Q: The target is endoribonuclease YbeY from Bacillota: MPVLVSNLQEEIPVEDNLYQLVEAVVMESLKAEGYSTEAEVGLIFVDDGYIQSLNAEYRGIDKPTDVLSFAMHEGEPMPEEEEAEDLLGDIVISLPTALRQSKEYGHSFEREVAFLTAHGALHLLGYDHQTEAERQVMREKEEAILGRLNITR

The starting minibinder is: PEEGETEEERERRQRRRRKVLKKLKRLAQALESGELSGATVLRKAKELLSADNDDILKKSLKKARKLSSDVSLKEFQKFVLDYMAAISADLAQ

Folding the sequences together gives this model.
Amino acid sequence: MPVLVSNLQEEIPVEDNLYQLVEAVVMESLKAEGYSTEAEVGLIFVDDGYIQSLNAEYRGIDKPTDVLSFAMHEGEPMPEEEEAEDLLGDIVISLPTALRQSKEYGHSFEREVAFLTAHGALHLLGYDHQTEAERQVMREKEEAILGRLNITR
Amino acid sequence: PEEGETEEERERRQRRRRKVLKKLKRLAQALESGELSGATVLRKAKELLSADNDDILKKSLKKARKLSSDVSLKEFQKFVLDYMAAISADLAQ
Repeated sequence: MPVLVSNLQEEIPVEDNLYQLVEAVVMESLKAEGYSTEAEVGLIFVDDGYIQSLNAEYRGIDKPTDVLSFAMHEGEPMPEEEEAEDLLGDIVISLPTALRQSKEYGHSFEREVAFLTAHGALHLLGYDHQTEAERQVMREKEEAILGRLNITR
Repeated sequence: PEEGETEEERERRQRRRRKVLKKLKRLAQALESGELSGATVLRKAKELLSADNDDILKKSLKKARKLSSDVSLKEFQKFVLDYMAAISADLAQ
């Protein structure tokens, strides 16, 4: 399985269905964008302290965040080449932050984690959200990915 | 980043770093499945990191030397994540 999920936190219990859910979201993100589903993506669940340390060290922002993406390619991946054995990168999600955000936004914890997973996957594929137009594109793609998997509010 | 480095040299360095990352991830999988012990995984990781005169590999080797000799799965996964984050951040510069 090219989606490798690791759990490095103990604060939020993680059930088997969450692993299955995030794997499906990554696979759907790759399919929807025309990328090989043989490409490797890592997904890592962490706590606030750990993601804050990554954010501080590698992004210069000493604050927790909900998700970080660490791409292994500069710019957009090359979707027309055979990359079955290549690493696209890793998505790092703070589960405590995801839980808090799910309560704030009024949807399930699982839906919040799925949303952050899709968001991270699109970043690995070269999407950005620096402008309002870019943010709208990403939101539309994220909702389409979740909709195709019947992950609703 | 290397001063005075050509784009071709930079690309080769990044490819080598990605190959090392792939191998570290395979070691983590072997540790998770029980195929290799923590001691064997850590020894092989140090060998990988010492094979090249790269500043990020050297820094990661120093960190690996501070890990428990029979590294736990979570310790090793965090080590691999830190290496991955470092090479990804350097690539973006």

A: Every structure and binding effect discussed here is predicted by computation, not measured.

Q: What do L21R and Q29R, both in the binder's first helix, do?

A: The variant ranks lower than the start, which remains the current lead. Binder Leu21 lies against target Met72 and Leu87. Arginine there forms salt bridges with target Glu40 and Asp90 but leaves Met72, while binder Arg29 only grazes target Leu4, where glutamine packed. The new charge pairs may not repay the lost packing.

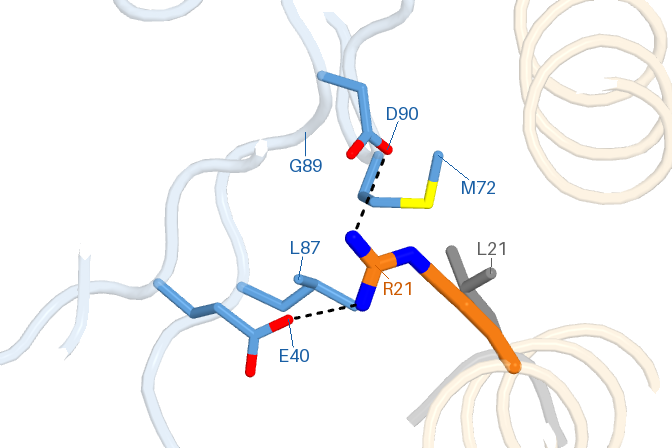
L21R, with the old side chain gray, the new one orange, and target Glu40, Met72, Leu87 and Asp90 blue. Throughout, dashed lines are the polar contacts of just the one model drawn; the description keeps to bonds found in a majority of the models.

Q: What about N53E in a loop, with L91I in helix 4?

A: This pair comes out ahead in the prediction and becomes the current lead. Binder residue 53 has no lasting contact in either form, and Ile91 meets target Met72, His73 and Glu74 just as leucine did. Elsewhere, binder Asp82 trades a hydrogen bond with target Tyr58 for one with Tyr50 and escapes the like charge of target Glu57. That may help, but neither mutation can be credited alone.

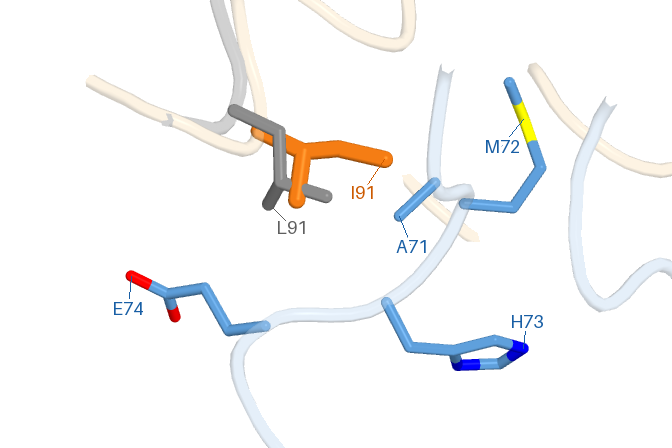
L91I beside target Met72, His73 and Glu74.

Q: How does R18L fare in helix 1?

A: It is predicted to be deleterious. Binder Arg18 hydrogen-bonds to the backbone of target Met72 and rests against Met72 and His73. Leucine keeps only the Met72 packing, suggesting that arginine's reach and polar tip are useful here.

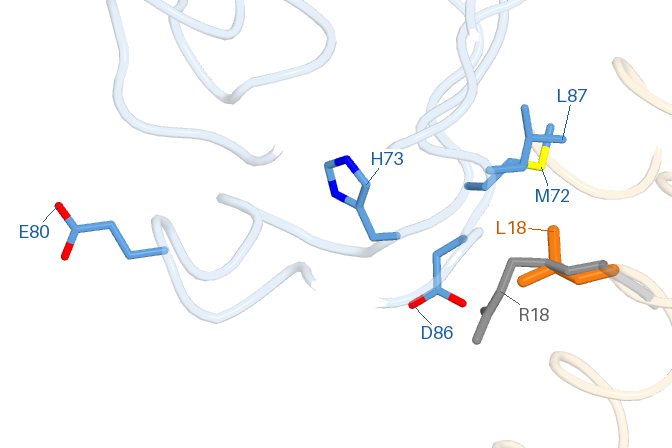
R18L near target Met72 and His73.

Q: And R10Y, L21I and S88T together?

A: The predicted effect is negative. Binder Tyr10 loses arginine's salt bridge to target Glu74, and binder Ile21 keeps target Leu87 but not Met72. In helix 4, Thr88 lacks serine's hydrogen bond to the backbone of target Ala71. The binder also shifts, and any of these losses could contribute.

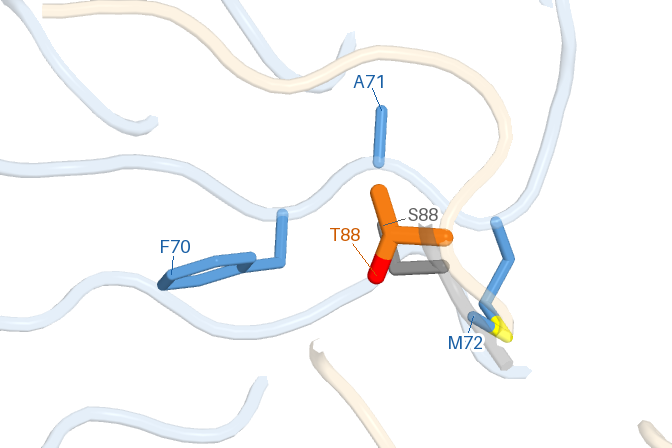
S88T beside target Phe70, Ala71 and Met72.

Q: What happens with R18Q, K22D and I87W?

A: The variant is predicted to bind far worse. Binder Gln18 leaves target Met72 and His73 for Leu87, and binder Asp22 puts a negative charge near target Glu40, probably repelling it. Binder Trp87 still touches target Met72, but the salt bridge from binder Arg10 to target Glu74 disappears.

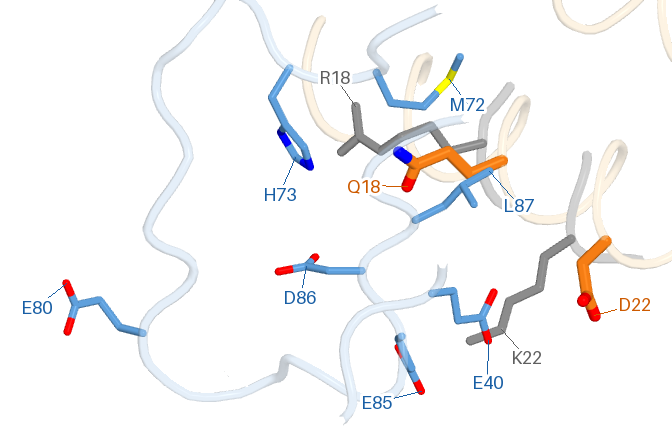
R18Q and K22D with target Glu40, Met72, His73 and Leu87.

Q: Does D82E in helix 4 change anything?

A: It is predicted to be neutral and is not kept. Either acid hydrogen-bonds to target Tyr50, so the extra length seems tolerated, although binder Lys78 loses its backbone hydrogen bond with that tyrosine.

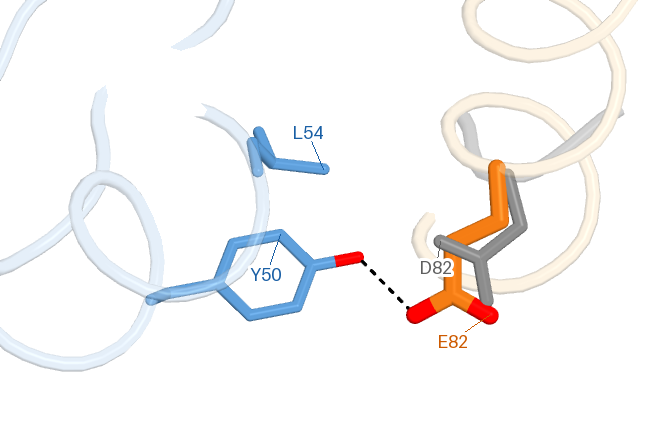
D82E beside target Tyr50 and Leu54.

Q: How about R15Y, R18F and K78N?

A: They come out far behind in the prediction, with no reliable placement of the binder. In the current lead, binder Arg15 pairs with target Glu80, binder Arg18 holds target Met72 and His73, and binder Lys78 lies against target Leu8 and Tyr50. Removing three positive charges may be costly against an acidic target, but their separate effects are unknown.

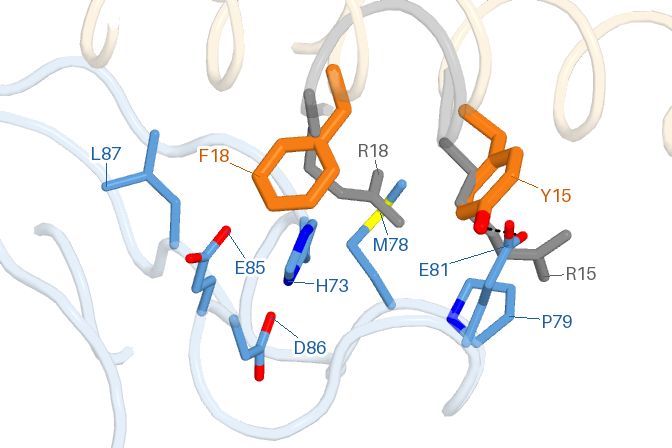
R18F and R15Y near target His73, Glu81, Glu85 and Asp86.

Q: What do E11Q and S88W do?

A: This variant ranks far lower. Binder residue 11 gives up only a faint touch on target Glu80. Binder Trp88 spreads over target Tyr58, Phe70, Ala71 and Met72, but serine's backbone hydrogen bond is gone, the binder shifts, and helix 1 loses several contacts. The ring may be too bulky for the original fit.

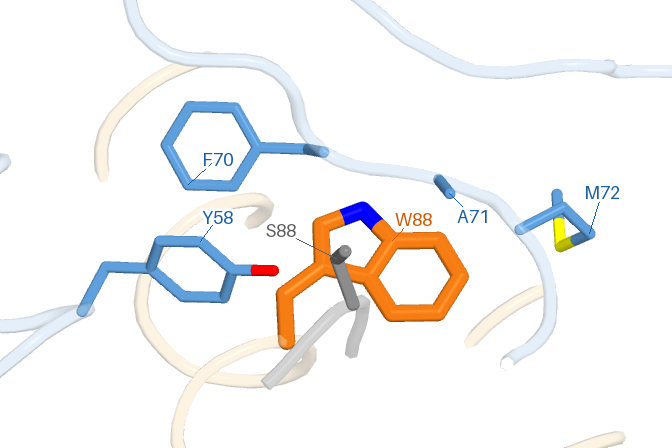
S88W among target Tyr58, Phe70, Ala71 and Met72.

Q: And I91F, near the end of helix 4?

A: It ranks about level with the current lead, so isoleucine stays. The ring leaves target Met72, His73 and Glu74 for Tyr58, Arg59 and Phe70. Hydrogen bonds involving backbone appear at binder Ala86 and Ala89 and vanish at binder Arg18 and Ser88, so gains and losses plausibly cancel.

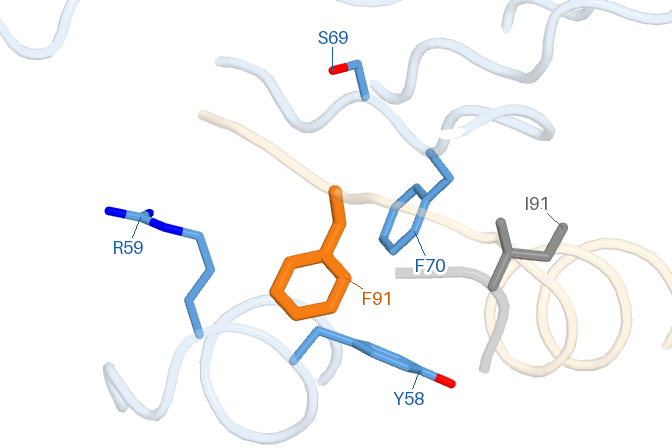
I91F near target Tyr58, Arg59 and Phe70, with the old binder laid onto the new pose.

Q: What comes of G38A, K74V and D82E?

A: The combination is predicted to be beneficial and becomes the current lead. Binder residue 38, in helix 2, has no stable target contact before or after. Binder Val74 gives up lysine's salt bridge with target Glu10 and just brushes Leu8, while binder Glu82 keeps the bond to target Tyr50. Binder Lys22 gains a hydrogen bond to the backbone of target Glu85. Alanine may steady the helix better than glycine, but the contacts do not clearly explain the gain, and D82E alone is neutral.

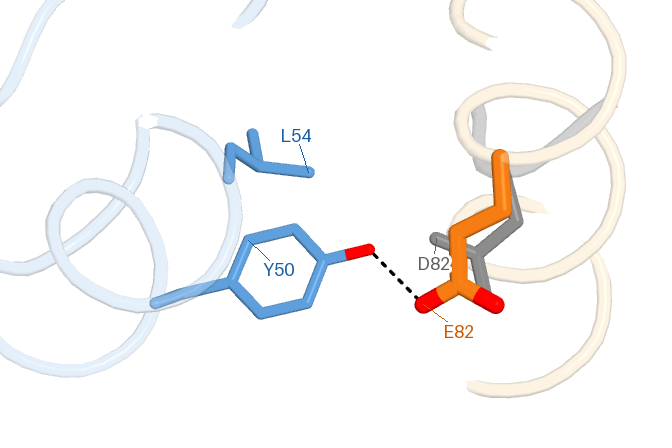
D82E with target Tyr50 and Leu54.

Q: What does L57F do in helix 3?

A: The prediction is essentially unchanged, and the mutation is left out. Neither side chain makes lasting contact with the target, which fits that outcome despite a few contact changes elsewhere.

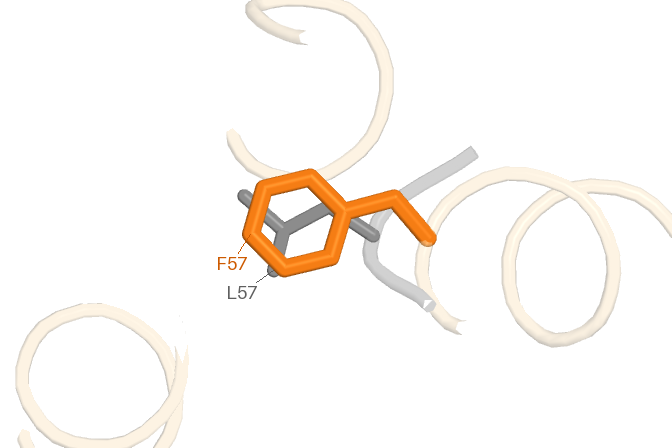
L57F, with no target residue close enough to draw.

Q: How do R10D, K25N and S88F fare?

A: Their predicted effect is strongly negative. Two salt bridges go, from binder Arg10 to target Glu74 and from binder Lys25 to target Asp90, along with most of that lysine's packing. Binder Phe88 replaces serine's hydrogen bond with broader packing, and the binder moves. All three could contribute.

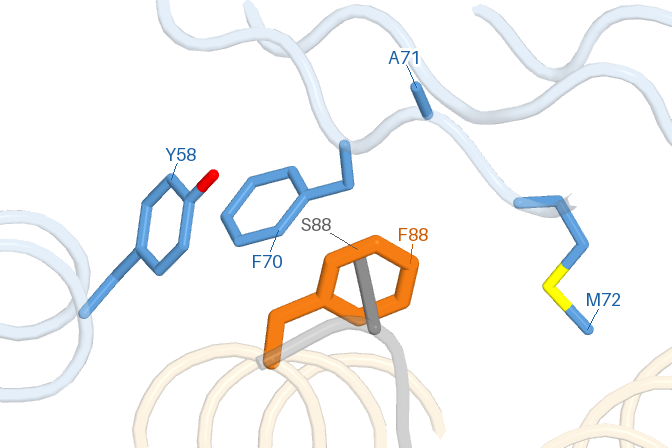
S88F among target Tyr58, Phe70, Ala71 and Met72.

Q: And S88F by itself?

A: It is predicted to bind worse, though the drop is smaller. The ring touches target Tyr58, Phe70, Ala71, Met72 and Glu74 but cannot make serine's hydrogen bond. The binder shifts, its Arg10 loses target Glu74, and its Leu21 loses target Met72 and Leu87. Extra local contact apparently comes at the expense of the fit along helix 1.

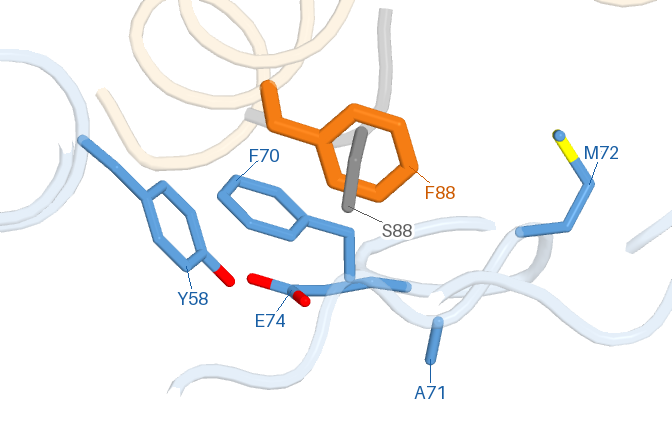
S88F with target Tyr58, Phe70, Met72 and Glu74.

Q: What about R10L, L81K and I87N?

A: The variant ranks far lower, and its binding position is uncertain. It removes binder Arg10, the partner of target Glu74, and makes two hydrophobic residues polar: binder Leu81, which sits on target Ile44, Tyr50 and Leu54, and binder Ile87, which sits on target Met72. Those nonpolar surfaces probably suit lysine and asparagine poorly.

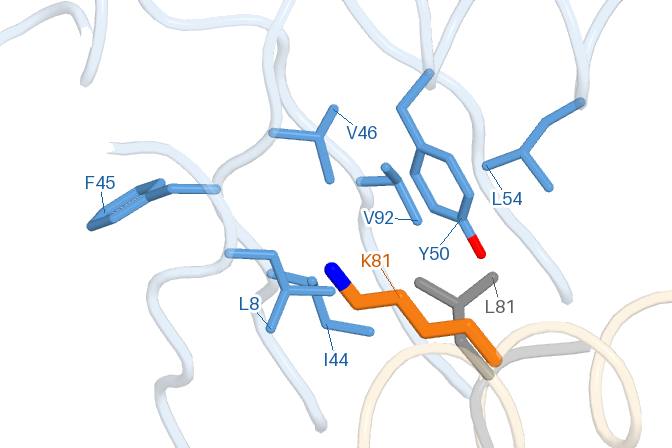
L81K laid onto the earlier design's pose, near target Ile44, Tyr50, Leu54 and Val92.

Q: What does L81E do alone?

A: It is predicted to be strongly deleterious, again with no dependable pose. Glutamate would bring a charge into the patch formed by target Ile44, Tyr50 and Leu54. Burying a charge means stripping away its water, a cost that could explain this result and contribute to the one with lysine.

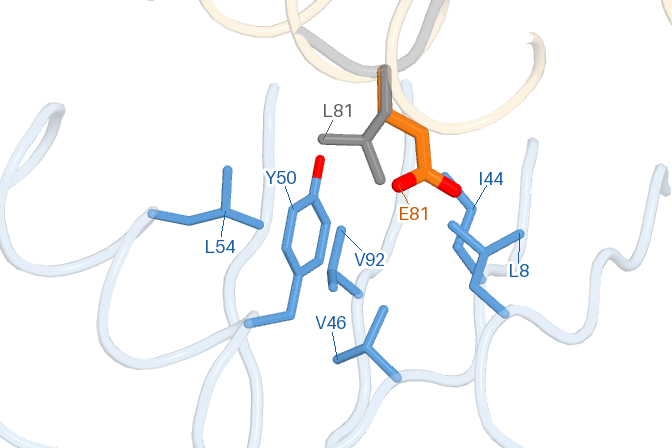
L81E laid onto the earlier design's pose, near target Ile44, Tyr50 and Leu54.

Q: And K25E in helix 1?

A: It comes out far behind in the prediction. Binder Lys25 lays its carbon chain against target Leu4 and Leu87 and pairs its charge with Asp90. Glutamate loses these contacts and sits near target Glu40 and Asp90, probably turning attraction into repulsion.

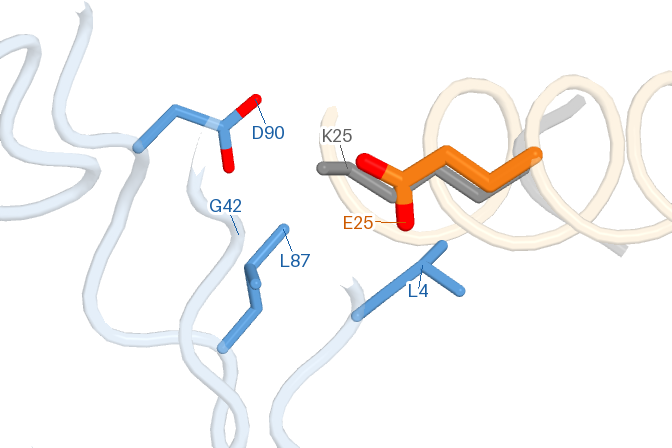
K25E near target Leu4, Leu87 and Asp90.

Q: How do Q77M, S88V and I91K in helix 4 turn out?

A: They are predicted to bind far worse, and no trustworthy complex emerges. In the current lead, binder Gln77 touches target Leu8, binder Ser88 bonds to target Ala71, and binder Ile91 covers target Met72, His73 and Glu74. Valine has no hydroxyl for that bond, but the cause cannot be pinned on one mutation.

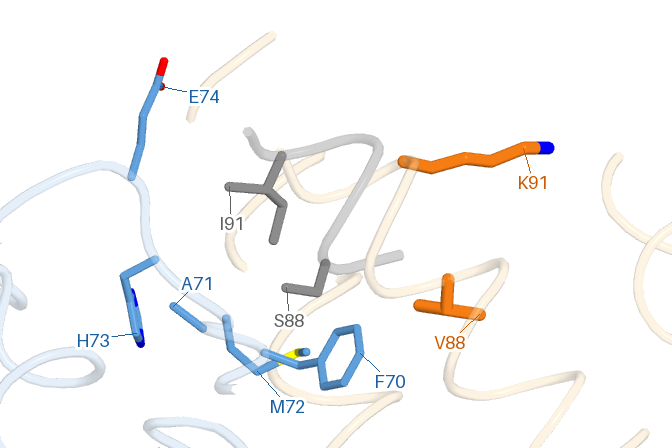
I91K and S88V laid onto the earlier design's pose, along target Phe70 to Glu74.

Q: What does M84S do in helix 4?

A: It ranks higher and becomes the current lead. Binder Met84 packs against target Phe70, Met72 and Asp90, whereas serine hydrogen-bonds to Asp90. A small hydroxyl may suit that carboxylate better than a nonpolar chain does. Binder Gln77 and Lys78 also gain hydrogen bonds with target Ser6 and Tyr50, respectively, while binder Leu81 trades contact with target Tyr50 for Asp90.

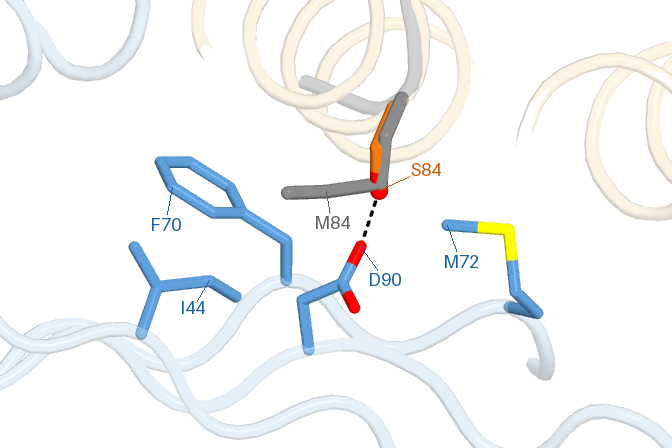
M84S among target Ile44, Phe70, Met72 and Asp90.

Q: Which design is best overall?

A: The one carrying G38A, N53E, K74V, D82E, M84S and L91I, which ranks far above the start and has a confidently predicted interface. Its sequence is: PEEGETEEERERRQRRRRKVLKKLKRLAQALESGELSAATVLRKAKELLSADEDDILKKSLKKARKLSSDVSLVEFQKFVLEYSAAISADIAQ

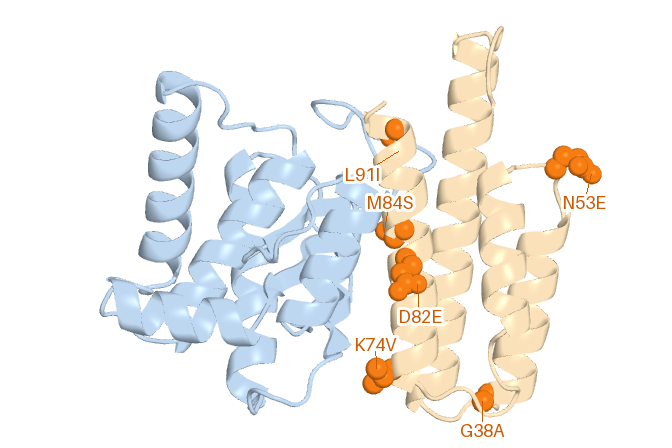
The final complex, with the target pale blue, the binder pale orange and the changed side chains as orange spheres.

Q: What does this target want from a binder?

A: The predictions favor an interface carried by helices 1 and 4. On helix 1, they favor positive side chains: Lys25 for target Asp90, Arg18 beside target Met72 and, with less direct evidence, Arg10 for target Glu74. Binder Leu21 adds nonpolar packing on target Met72 and Leu87.

On helix 4, they favor hydrophobic Leu81 against target Ile44 and Val92, with Ile87 and Ile91 on target Met72, though phenylalanine is tolerated at 91. Small hydrogen-bond donors suit binder positions 84 and 88, reaching target Asp90 and the Ala71 backbone, and either acid at binder position 82 can bond to target Tyr50.

They disfavor negative charge at binder positions 25 and 81, leucine at 18, and bulky rings at 88, where touching more of the target goes with a poorer predicted fit.